Binder changes against a bacterial B3/B4 tRNA-binding domain-containing protein

The target is a bacterial B3/B4 tRNA-binding domain-containing protein: MPEHAPILPVIAAEVAALAPGFRALSLTVEAAPIVRPEIAGRAVERACQALARGEPDWAEAHLAAWAEAFRRFGAKPQRTPCSAEALRKRALRDGGLPSIDPVVDLYNAISVQFAIPVGGENLAAYAGPPRLVVADGSETFDTLKNGEALDESPDPGEVVWRDDLGVTCRRWNWRQGVRTRLDASARRMWFILESLPEMPLAALHEAGGLLLDELRLMMPGMRADSRLLCVATESADSV

The starting minibinder is: MKKTLKELVKEGEKMLEKIGGFKMEEEDVEDLKELIEQAKNSETEDEKLAKEFSDFIDDMKELLKFLYGYVFD

Structure prediction before any mutation:
Amino acid sequence: MPEHAPILPVIAAEVAALAPGFRALSLTVEAAPIVRPEIAGRAVERACQALARGEPDWAEAHLAAWAEAFRRFGAKPQRTPCSAEALRKRALRDGGLPSIDPVVDLYNAISVQFAIPVGGENLAAYAGPPRLVVADGSETFDTLKNGEALDESPDPGEVVWRDDLGVTCRRWNWRQGVRTRLDASARRMWFILESLPEMPLAALHEAGGLLLDELRLMMPGMRADSRLLCVATESADSV
Amino acid sequence: MKKTLKELVKEGEKMLEKIGGFKMEEEDVEDLKELIEQAKNSETEDEKLAKEFSDFIDDMKELLKFLYGYVFD
């Protein structure tokens, strides 16, 4: 299999209509052994300290923009907030985040520090490229309830990430499925940092850079590729 | 989907009682009450309502976990 082969995630034009100016930073990582897991704990501490100081100054506007985008596709953001808002609320109340796994802890720390949704996926579990689309309600979403595999469907009009097999994250970035979750054995990882224009573009690049820098410290020998995704549709002939 | 409307009503009423101990948005409390009432009044097993109610309960479970660290049974 080719090493460092980039993936080409797709953002559907309908998503751009719901969230004008949406862009994402796509990071593909070939993992290496973790030799410095403590990097993650330091990142969480740094993120929580910045949060406690009220940083970044654009965070409130950015998270409000996410809440509005969620309302536009029919979600209730007080019930199903974007992942960054959920993490920041928990971190502010607790002064920290629960430790899950060094890679997950690290990208959650970046999410808290920059007020930006960050997801991480096991790319080897994907069938075809990741796609951010508006669901029609016929799709399947793999989940577990009480330890049992269960299929459910998104609502029509819901923004979801998906692959060729089905939905990988419901309500944009709020509820990740089971099939594509990162676990300790993941060798190809995909990270997606999702931003709206209320976050400065330079800050998006800074967040991605910091995530990659700290992943490299944690996993010497990893390889990575980074790609900015913008929905710049000029297509008149789609459909 | 595994749960019947009768099972969802039971779970929803349990949740309604439990969330009284938390600061929840009024809209979410009212939506829960409405779903319970709709499910109680359904004369047949309405698959669309059952999915909607089941999704609501799952969302509320995640929200309680995120906001309060509470794992709803």
């Amino acid at each position: 299999m080719p090493e460092h082969a980039p993936i080409l995630p797709v953002i559907a034009a309908e998503v751009a209509a719901l969230a004008p100016g949406f862009r994402a930073l796509s990071l593909t990582v070939e993992a290496a052994p973790i030799v410095r897991p403590e990097i993650a704990g330091r990142a969480v501490e740094r993120a929580c300290q910045a949060l406690a100081r009220g940083e970044p100054d654009w965070a409130e506007a950015h998270l409000a923009a996410w809440a509005e985008a969620f309302r536009r596709f029919g979600a209730k953001p007080q019930r199903t907030p974007c992942s960054a808002e959920a993490l920041r609320k928990r971190a502010l109340r607790d002064g920290g985040l629960p430790s899950i796994d060094p890679v997950v802890d690290l990208y959650n720390a970046i999410s808290v520090q920059f007020a930006i949704p960050v997801g991480g996926e096991n790319l080897a579990a994907y069938a075809g490229p990741p796609r951010l689309v508006v669901a029609d309600g016929s799709e399947t979403f793999d989940t577990l309830k009480n330890g049992e595999a269960l299929d459910e469907s998104p609502d029509p009009g819901e923004v979801v990430w998906r692959d060729d097999l089905g939905v990988t994250c419901r309500r944009w970035n709020w509820r990740q499925g089971v099939r594509t979750r990162l676990d300790a054995s993941a060798r190809r990882m995909w990270f997606i940092l999702e931003s709206l224009p209320e976050m400065p573009l330079a800050a998006l690049h800074e967040a991605g850079g910091l995530l990659l820098d700290e992943l490299r410290l944690m996993m010497p020998g990893m390889r990575a590729d980074s790609r900015l995704l913008c929905v710049a549709t000029e297509s008149a002939d789609s459909v | 989907m595994k749960k019947t409307l009768k099972e969802l009503v039971k779970e929803g009423e349990k949740m309604l009682e439990k969330i009284g101990g938390f600061k929840m948005e009024e809209e979410d409390v009212e939506d829960l009450k409405e779903l319970i009432e709709q499910a109680k009044n359904s004369e047949t097993e309405d698959e669309k309502l059952a999915k909607e109610f089941s999704d609501f309960i799952d969302d509320m479970k995640e929200l309680l976990k995120f906001l309060y660290g509470y794992v709803f049974d």

All structures are computed rather than measured, as is every verdict on whether a change strengthens or weakens binding.

The first design has aspartate in place of the binder's loop residue Glu25, alanine in place of Asp31 in helix 2 and tryptophan in place of Leu67 in helix 3. It shows a predicted loss in affinity relative to the starting binder, which remains the template, the best design so far. Neither can be placed reliably on the target, so contacts offer no explanation.

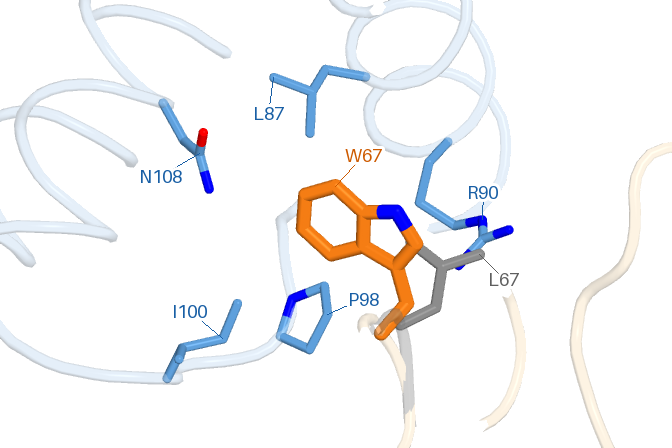
Tryptophan in place of Leu67 near target Leu87, Arg90 and Ile100, with the old binder laid onto the new pose (old side chain gray, new orange, target residues blue). These views use one predicted model apiece and draw its polar contacts as dashes; some don't hold up in repeat predictions, and the text doesn't count them.

Glutamate in place of Lys51 and serine in place of Glu62, both in helix 3, appear to impair predicted binding. The binding mode is still uncertain, leaving the cause unknown.

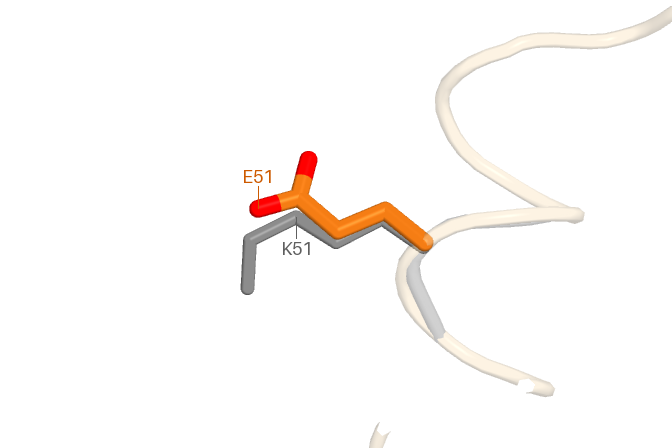
Glutamate in place of Lys51, with the old binder laid onto the new pose and no target residue close enough to draw.

Given glutamine in place of Glu62 and methionine in place of Leu67, the binder is expected to bind better, and this design becomes the template. Helix 3 now takes a well-defined position. Gln62 rests against the target's Trp174 and Arg175 and hydrogen-bonds to the Trp174 backbone. Methionine lies on target Ala86 and Lys89, and its backbone hydrogen-bonds to Arg93. A neutral amide and a flexible nonpolar chain plausibly suit these surfaces, but their contributions cannot be separated.

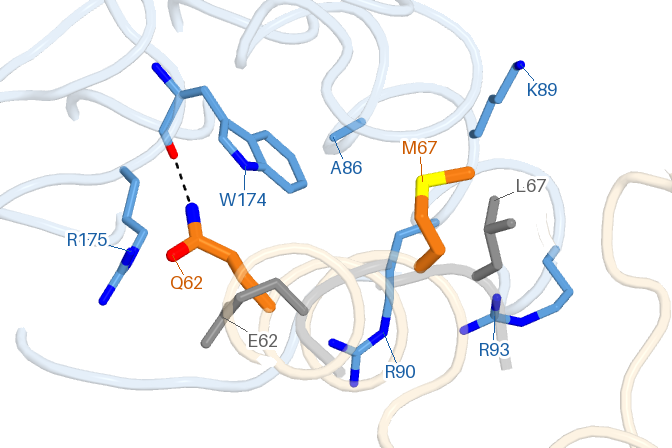
Methionine in place of Leu67 and glutamine in place of Glu62, with target Ala86, Lys89, Arg93, Trp174 and Arg175.

With arginine in place of Lys3, in the N-terminal loop, the binder shows a computed gain in affinity, and the change is kept. Neither side chain holds a lasting contact with the target, so the gain is unexplained.

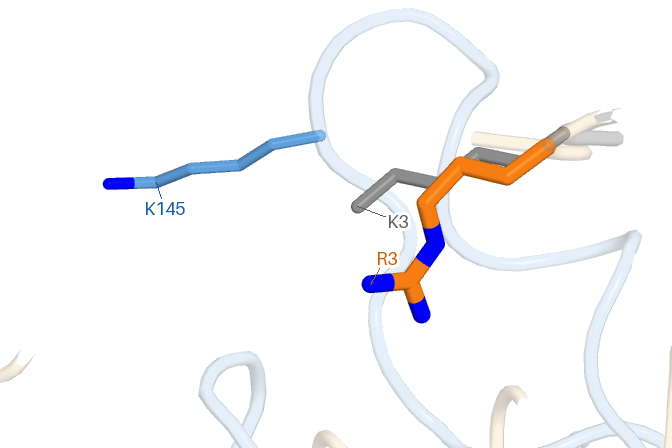
Arginine in place of Lys3, with target Lys145.

Aspartate in place of Gly69, in the loop after helix 3, appears to improve predicted binding and joins the template. Glycine only grazes the target's Arg90 and Arg93, whereas aspartate forms a salt bridge with Arg90. That charge pair seems to outweigh the loss of a backbone hydrogen bond from binder Lys65 to the same arginine.

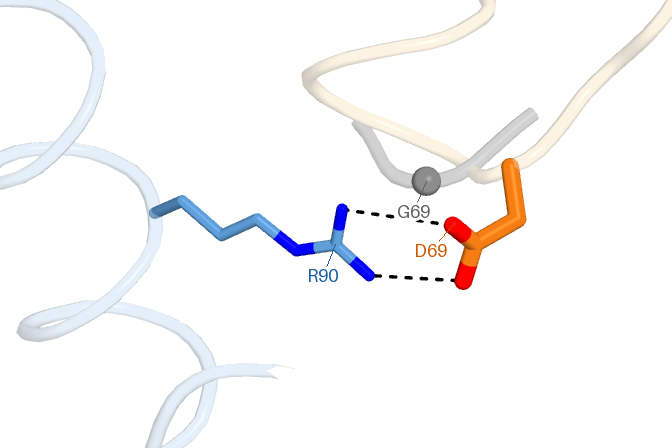
Aspartate in place of Gly69, with target Arg90.

If the binder is given glutamine in place of Glu27 in helix 2 and tryptophan in place of Phe56 in helix 3, it is expected to bind far worse. In the template, Glu27 forms a salt bridge with target Lys76 and Phe56 lies against target Arg79. The variant has no dependable placement, and either change could be responsible.

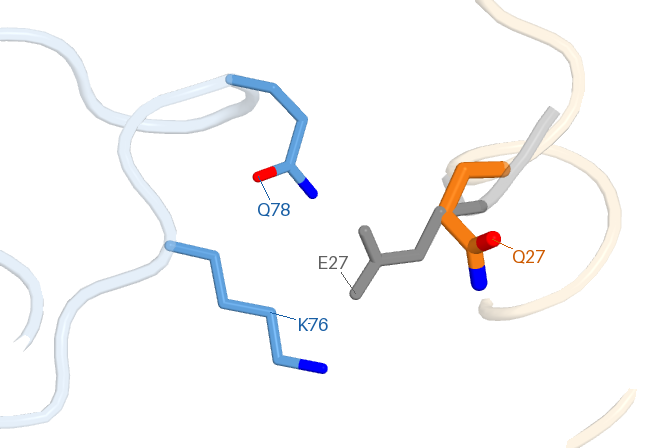
Glutamine in place of Glu27, laid onto the template's pose, with target Lys76 and Gln78.

With glutamine in place of Glu11 in helix 1 and lysine in place of Glu27, the binder shows a modelled loss in affinity. Position 11 gives up its salt bridge with target Lys145, and position 27 trades its bridge with Lys76 for a glancing contact with Gln78. Binder Asp31 also loses its bridge to Lys76. Removing negative charge opposite these lysines is a plausible cause.

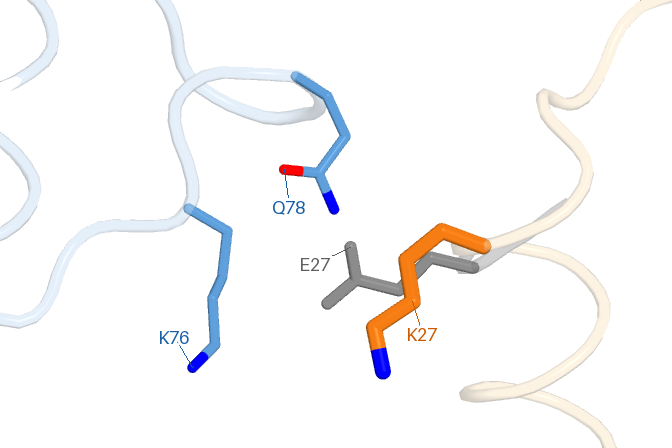
Lysine in place of Glu27, with target Lys76 and Gln78.

Tryptophan in place of Phe56, now alone, appears to impair predicted binding severely. The ring still meets target Arg79, but binder Asp59 leaves that arginine, and binder Glu27 and Asp31 lose their salt bridges with Lys76. A new bridge from binder Asp58 to target Lys145 does not compensate. The larger ring probably disturbs the surrounding fit.

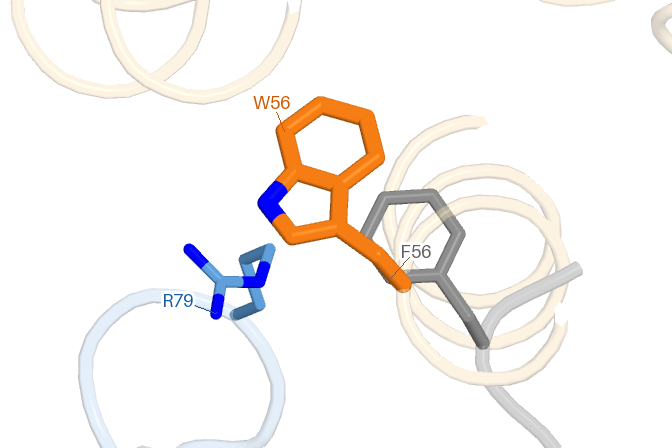
Tryptophan in place of Phe56, with target Arg79.

Given asparagine in place of Asp28 in helix 2, the binder is expected to bind worse. Aspartate hydrogen-bonds to target Gln78 and forms a salt bridge with Arg79. Asparagine touches both and bonds to the Gln78 backbone, but cannot pair charges. That loss, with the broken bridge between binder Asp31 and target Lys76, may explain the result, even though binder Asp59 now bridges to Arg79.

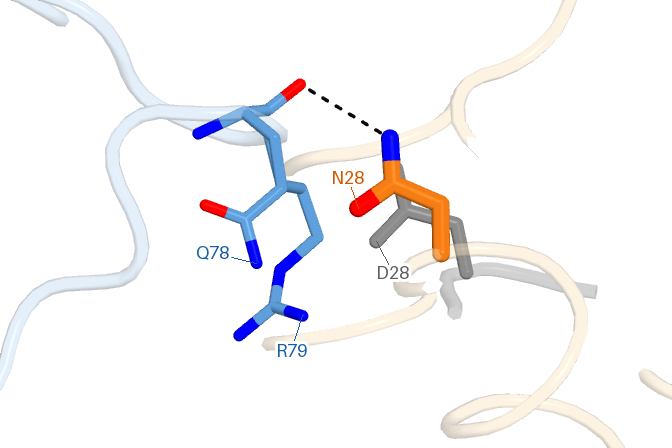
Asparagine in place of Asp28, with target Gln78 and Arg79.

After two loop changes, tyrosine in place of Arg3 and aspartate in place of Glu25, the binder shows a computed loss in affinity. Tyrosine removes a positive charge near target Lys145 and only brushes that residue and Asn146, while aspartate keeps the contact with target Gln78. These contacts do not account for the loss.

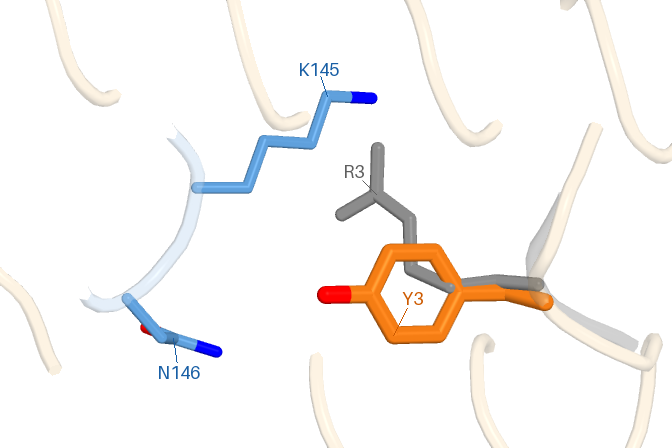
Tyrosine in place of Arg3, with target Lys145 and Asn146.

Alanine in place of Asp55, asparagine in place of Met67 and phenylalanine in place of Tyr68, all in helix 3, appear to weaken modelled binding greatly. In the template, Asp55 forms a salt bridge with target Arg170, though it sits near the acidic Glu152 and Asp155. Met67 covers target Lys89 and Arg90, and Tyr68 leans on target Arg93. The variant cannot be positioned reliably, and the damage cannot be assigned to any one change.

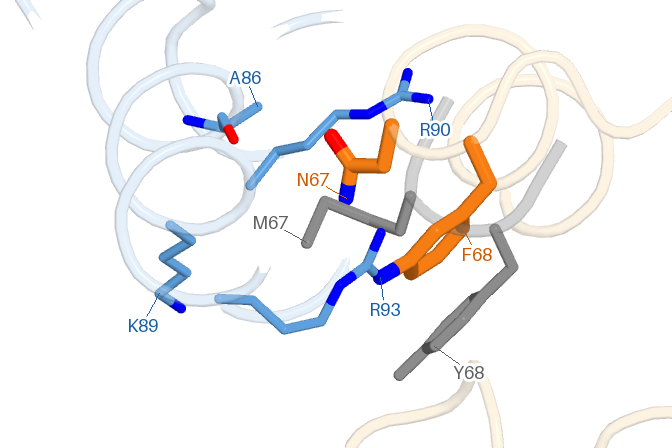
Asparagine in place of Met67 and phenylalanine in place of Tyr68, with target Ala86, Lys89, Arg90 and Arg93.

If the binder is given serine in place of Glu25, it is predicted to bind worse. Glutamate lies against target Gln78, which serine scarcely reaches, suggesting that length matters at this loop position.

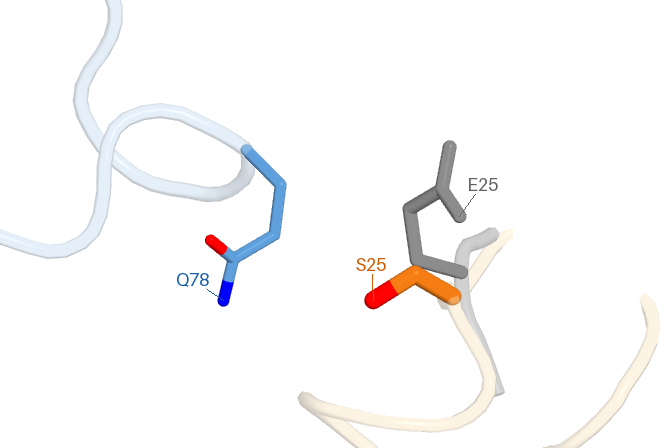
Serine in place of Glu25, with target Gln78.

With glutamine in place of Met60 in helix 3, the binder shows a large predicted loss in affinity. Methionine sits against target Arg79, and the variant has no well-defined binding mode. Glutamine is similar in size but polar, so nonpolar packing probably matters here, whether against the arginine or within the binder.

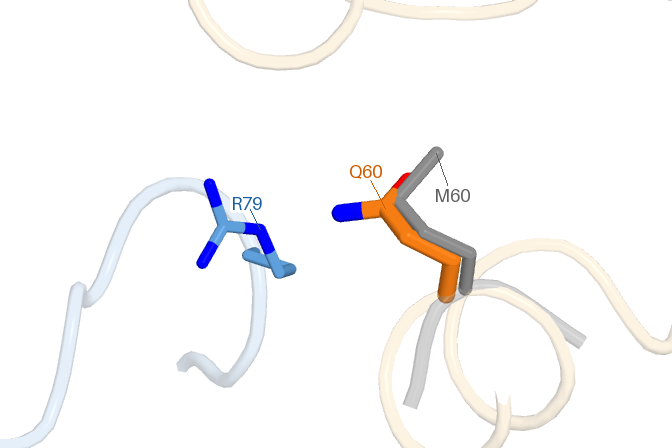
Glutamine in place of Met60, laid onto the template's pose, with target Arg79.

Glutamine in place of Glu27, asparagine in place of Asp28 and alanine in place of Leu32, all in helix 2, appear to improve computed binding, and all enter the template. Both amides settle against target Gln78, with Asn28 hydrogen-bonding to its backbone, and binder Glu25 gains a salt bridge with target Lys89. Position 32 makes no stable target contact before or after. The bridges from positions 27 and 31 to target Lys76 and from 28 to Arg79 disappear, as do binder Lys51's contacts with target Ser153. Since Asn28 alone is unfavorable, the gain seems to depend on the accompanying changes.

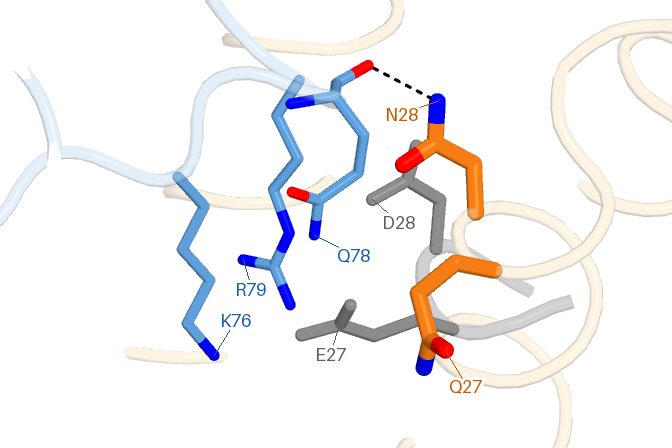
Asparagine in place of Asp28 and glutamine in place of Glu27, with target Lys76, Gln78 and Arg79.

Given isoleucine in place of Gln62, glutamine in place of Leu63 and histidine in place of Asp69, in helix 3 and the following loop, the binder is expected to bind far worse. Isoleucine contacts target Trp174 and Arg175. Glutamine exchanges leucine's packing against target Arg79 and Trp174 for contact with Pro81 and a hydrogen bond to Trp174, while histidine forfeits the Arg90 salt bridge. The binder shifts: its Met24 reaches target Lys89 and Arg93, but its Glu25 parts from Lys89 and its Phe66 from Trp174. Lost nonpolar packing and lost charge pairs may both contribute.

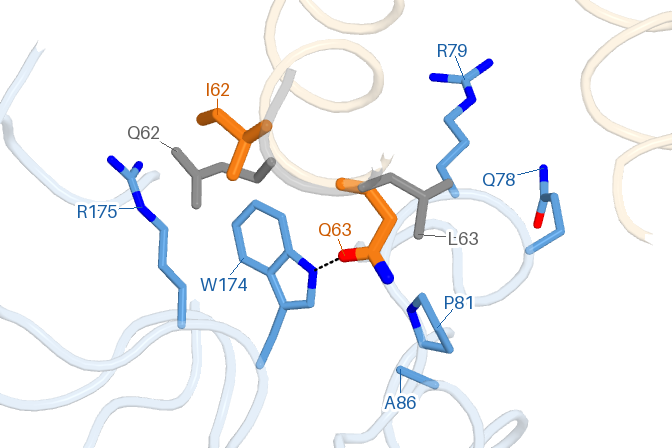
Glutamine in place of Leu63 and isoleucine in place of Gln62, with target Arg79, Pro81, Trp174 and Arg175.

With isoleucine in place of Leu63, the binder shows a large computed loss in affinity. Isoleucine still touches target Arg79 and Trp174, but binder Phe66 again loses Trp174. Branching nearer the backbone may fit this helical site poorly and displace the neighboring ring.

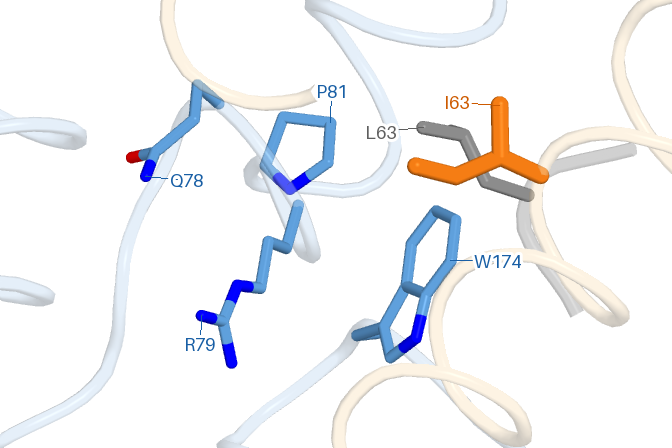
Isoleucine in place of Leu63, with target Gln78, Arg79, Pro81 and Trp174.

Isoleucine in place of Met67 appears to impair predicted binding. Packing against target Ala86, Lys89 and Arg90 persists, but the backbone hydrogen bond to Arg93 is lost. Although some contacts form elsewhere, binder Asp31 and Lys51 lose their respective salt bridges with target Arg79 and Asp155. The unbranched methionine may let helix 3 seat better.

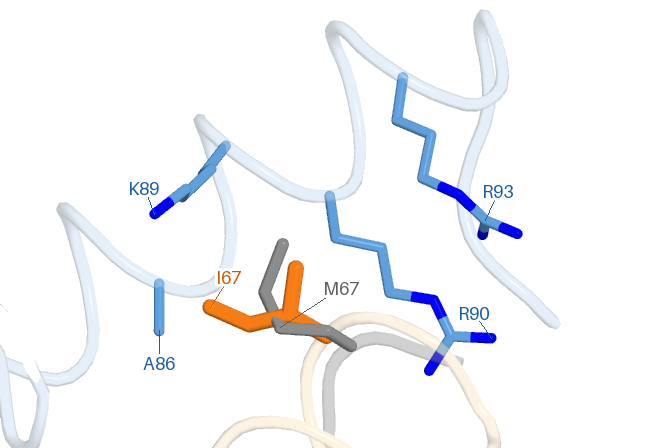
Isoleucine in place of Met67, with target Ala86, Lys89, Arg90 and Arg93.

The best design carries Arg3, Gln27, Asn28, Ala32, Gln62, Met67 and Asp69, has a confidently modelled interface and is predicted to bind far better than the start: MKRTLKELVKEGEKMLEKIGGFKMEEQNVEDAKELIEQAKNSETEDEKLAKEFSDFIDDMKQLLKFMYDYVFD

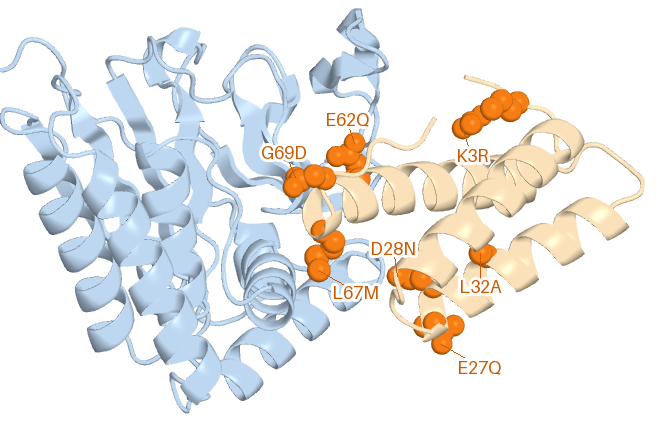
The whole final complex, with the target pale blue, the binder pale orange and the side chains that differ from the start as orange spheres.

The predictions favor a binder whose helix 3 lays closely fitting nonpolar side chains across this arginine-rich surface. Phe56 and Met60 meet target Arg79, Leu63 spans target Arg79 and Trp174, Phe66 covers target Ala86, Leu87 and Trp174, and Met67 lies on target Ala86, Lys89 and Arg90. Binder Gln62 and Tyr68 extend the packing to the target's Arg175 and Arg93.

Around this patch, the predictions favor complementary charges, most directly Asp69 opposite target Arg90. The binder's Glu25, Asp31, Asp59 and Lys51 pair with the target's Lys89, Arg79, Arg171 and Asp155, respectively. Neutral amides at positions 27 and 28 suit target Gln78, but are favored only as a set with Ala32, and Arg3 is preferred without an evident contact. The changes to avoid are a bulkier ring at 56, a polar side chain at 60, isoleucine at 63 or 67, and a short side chain at 25.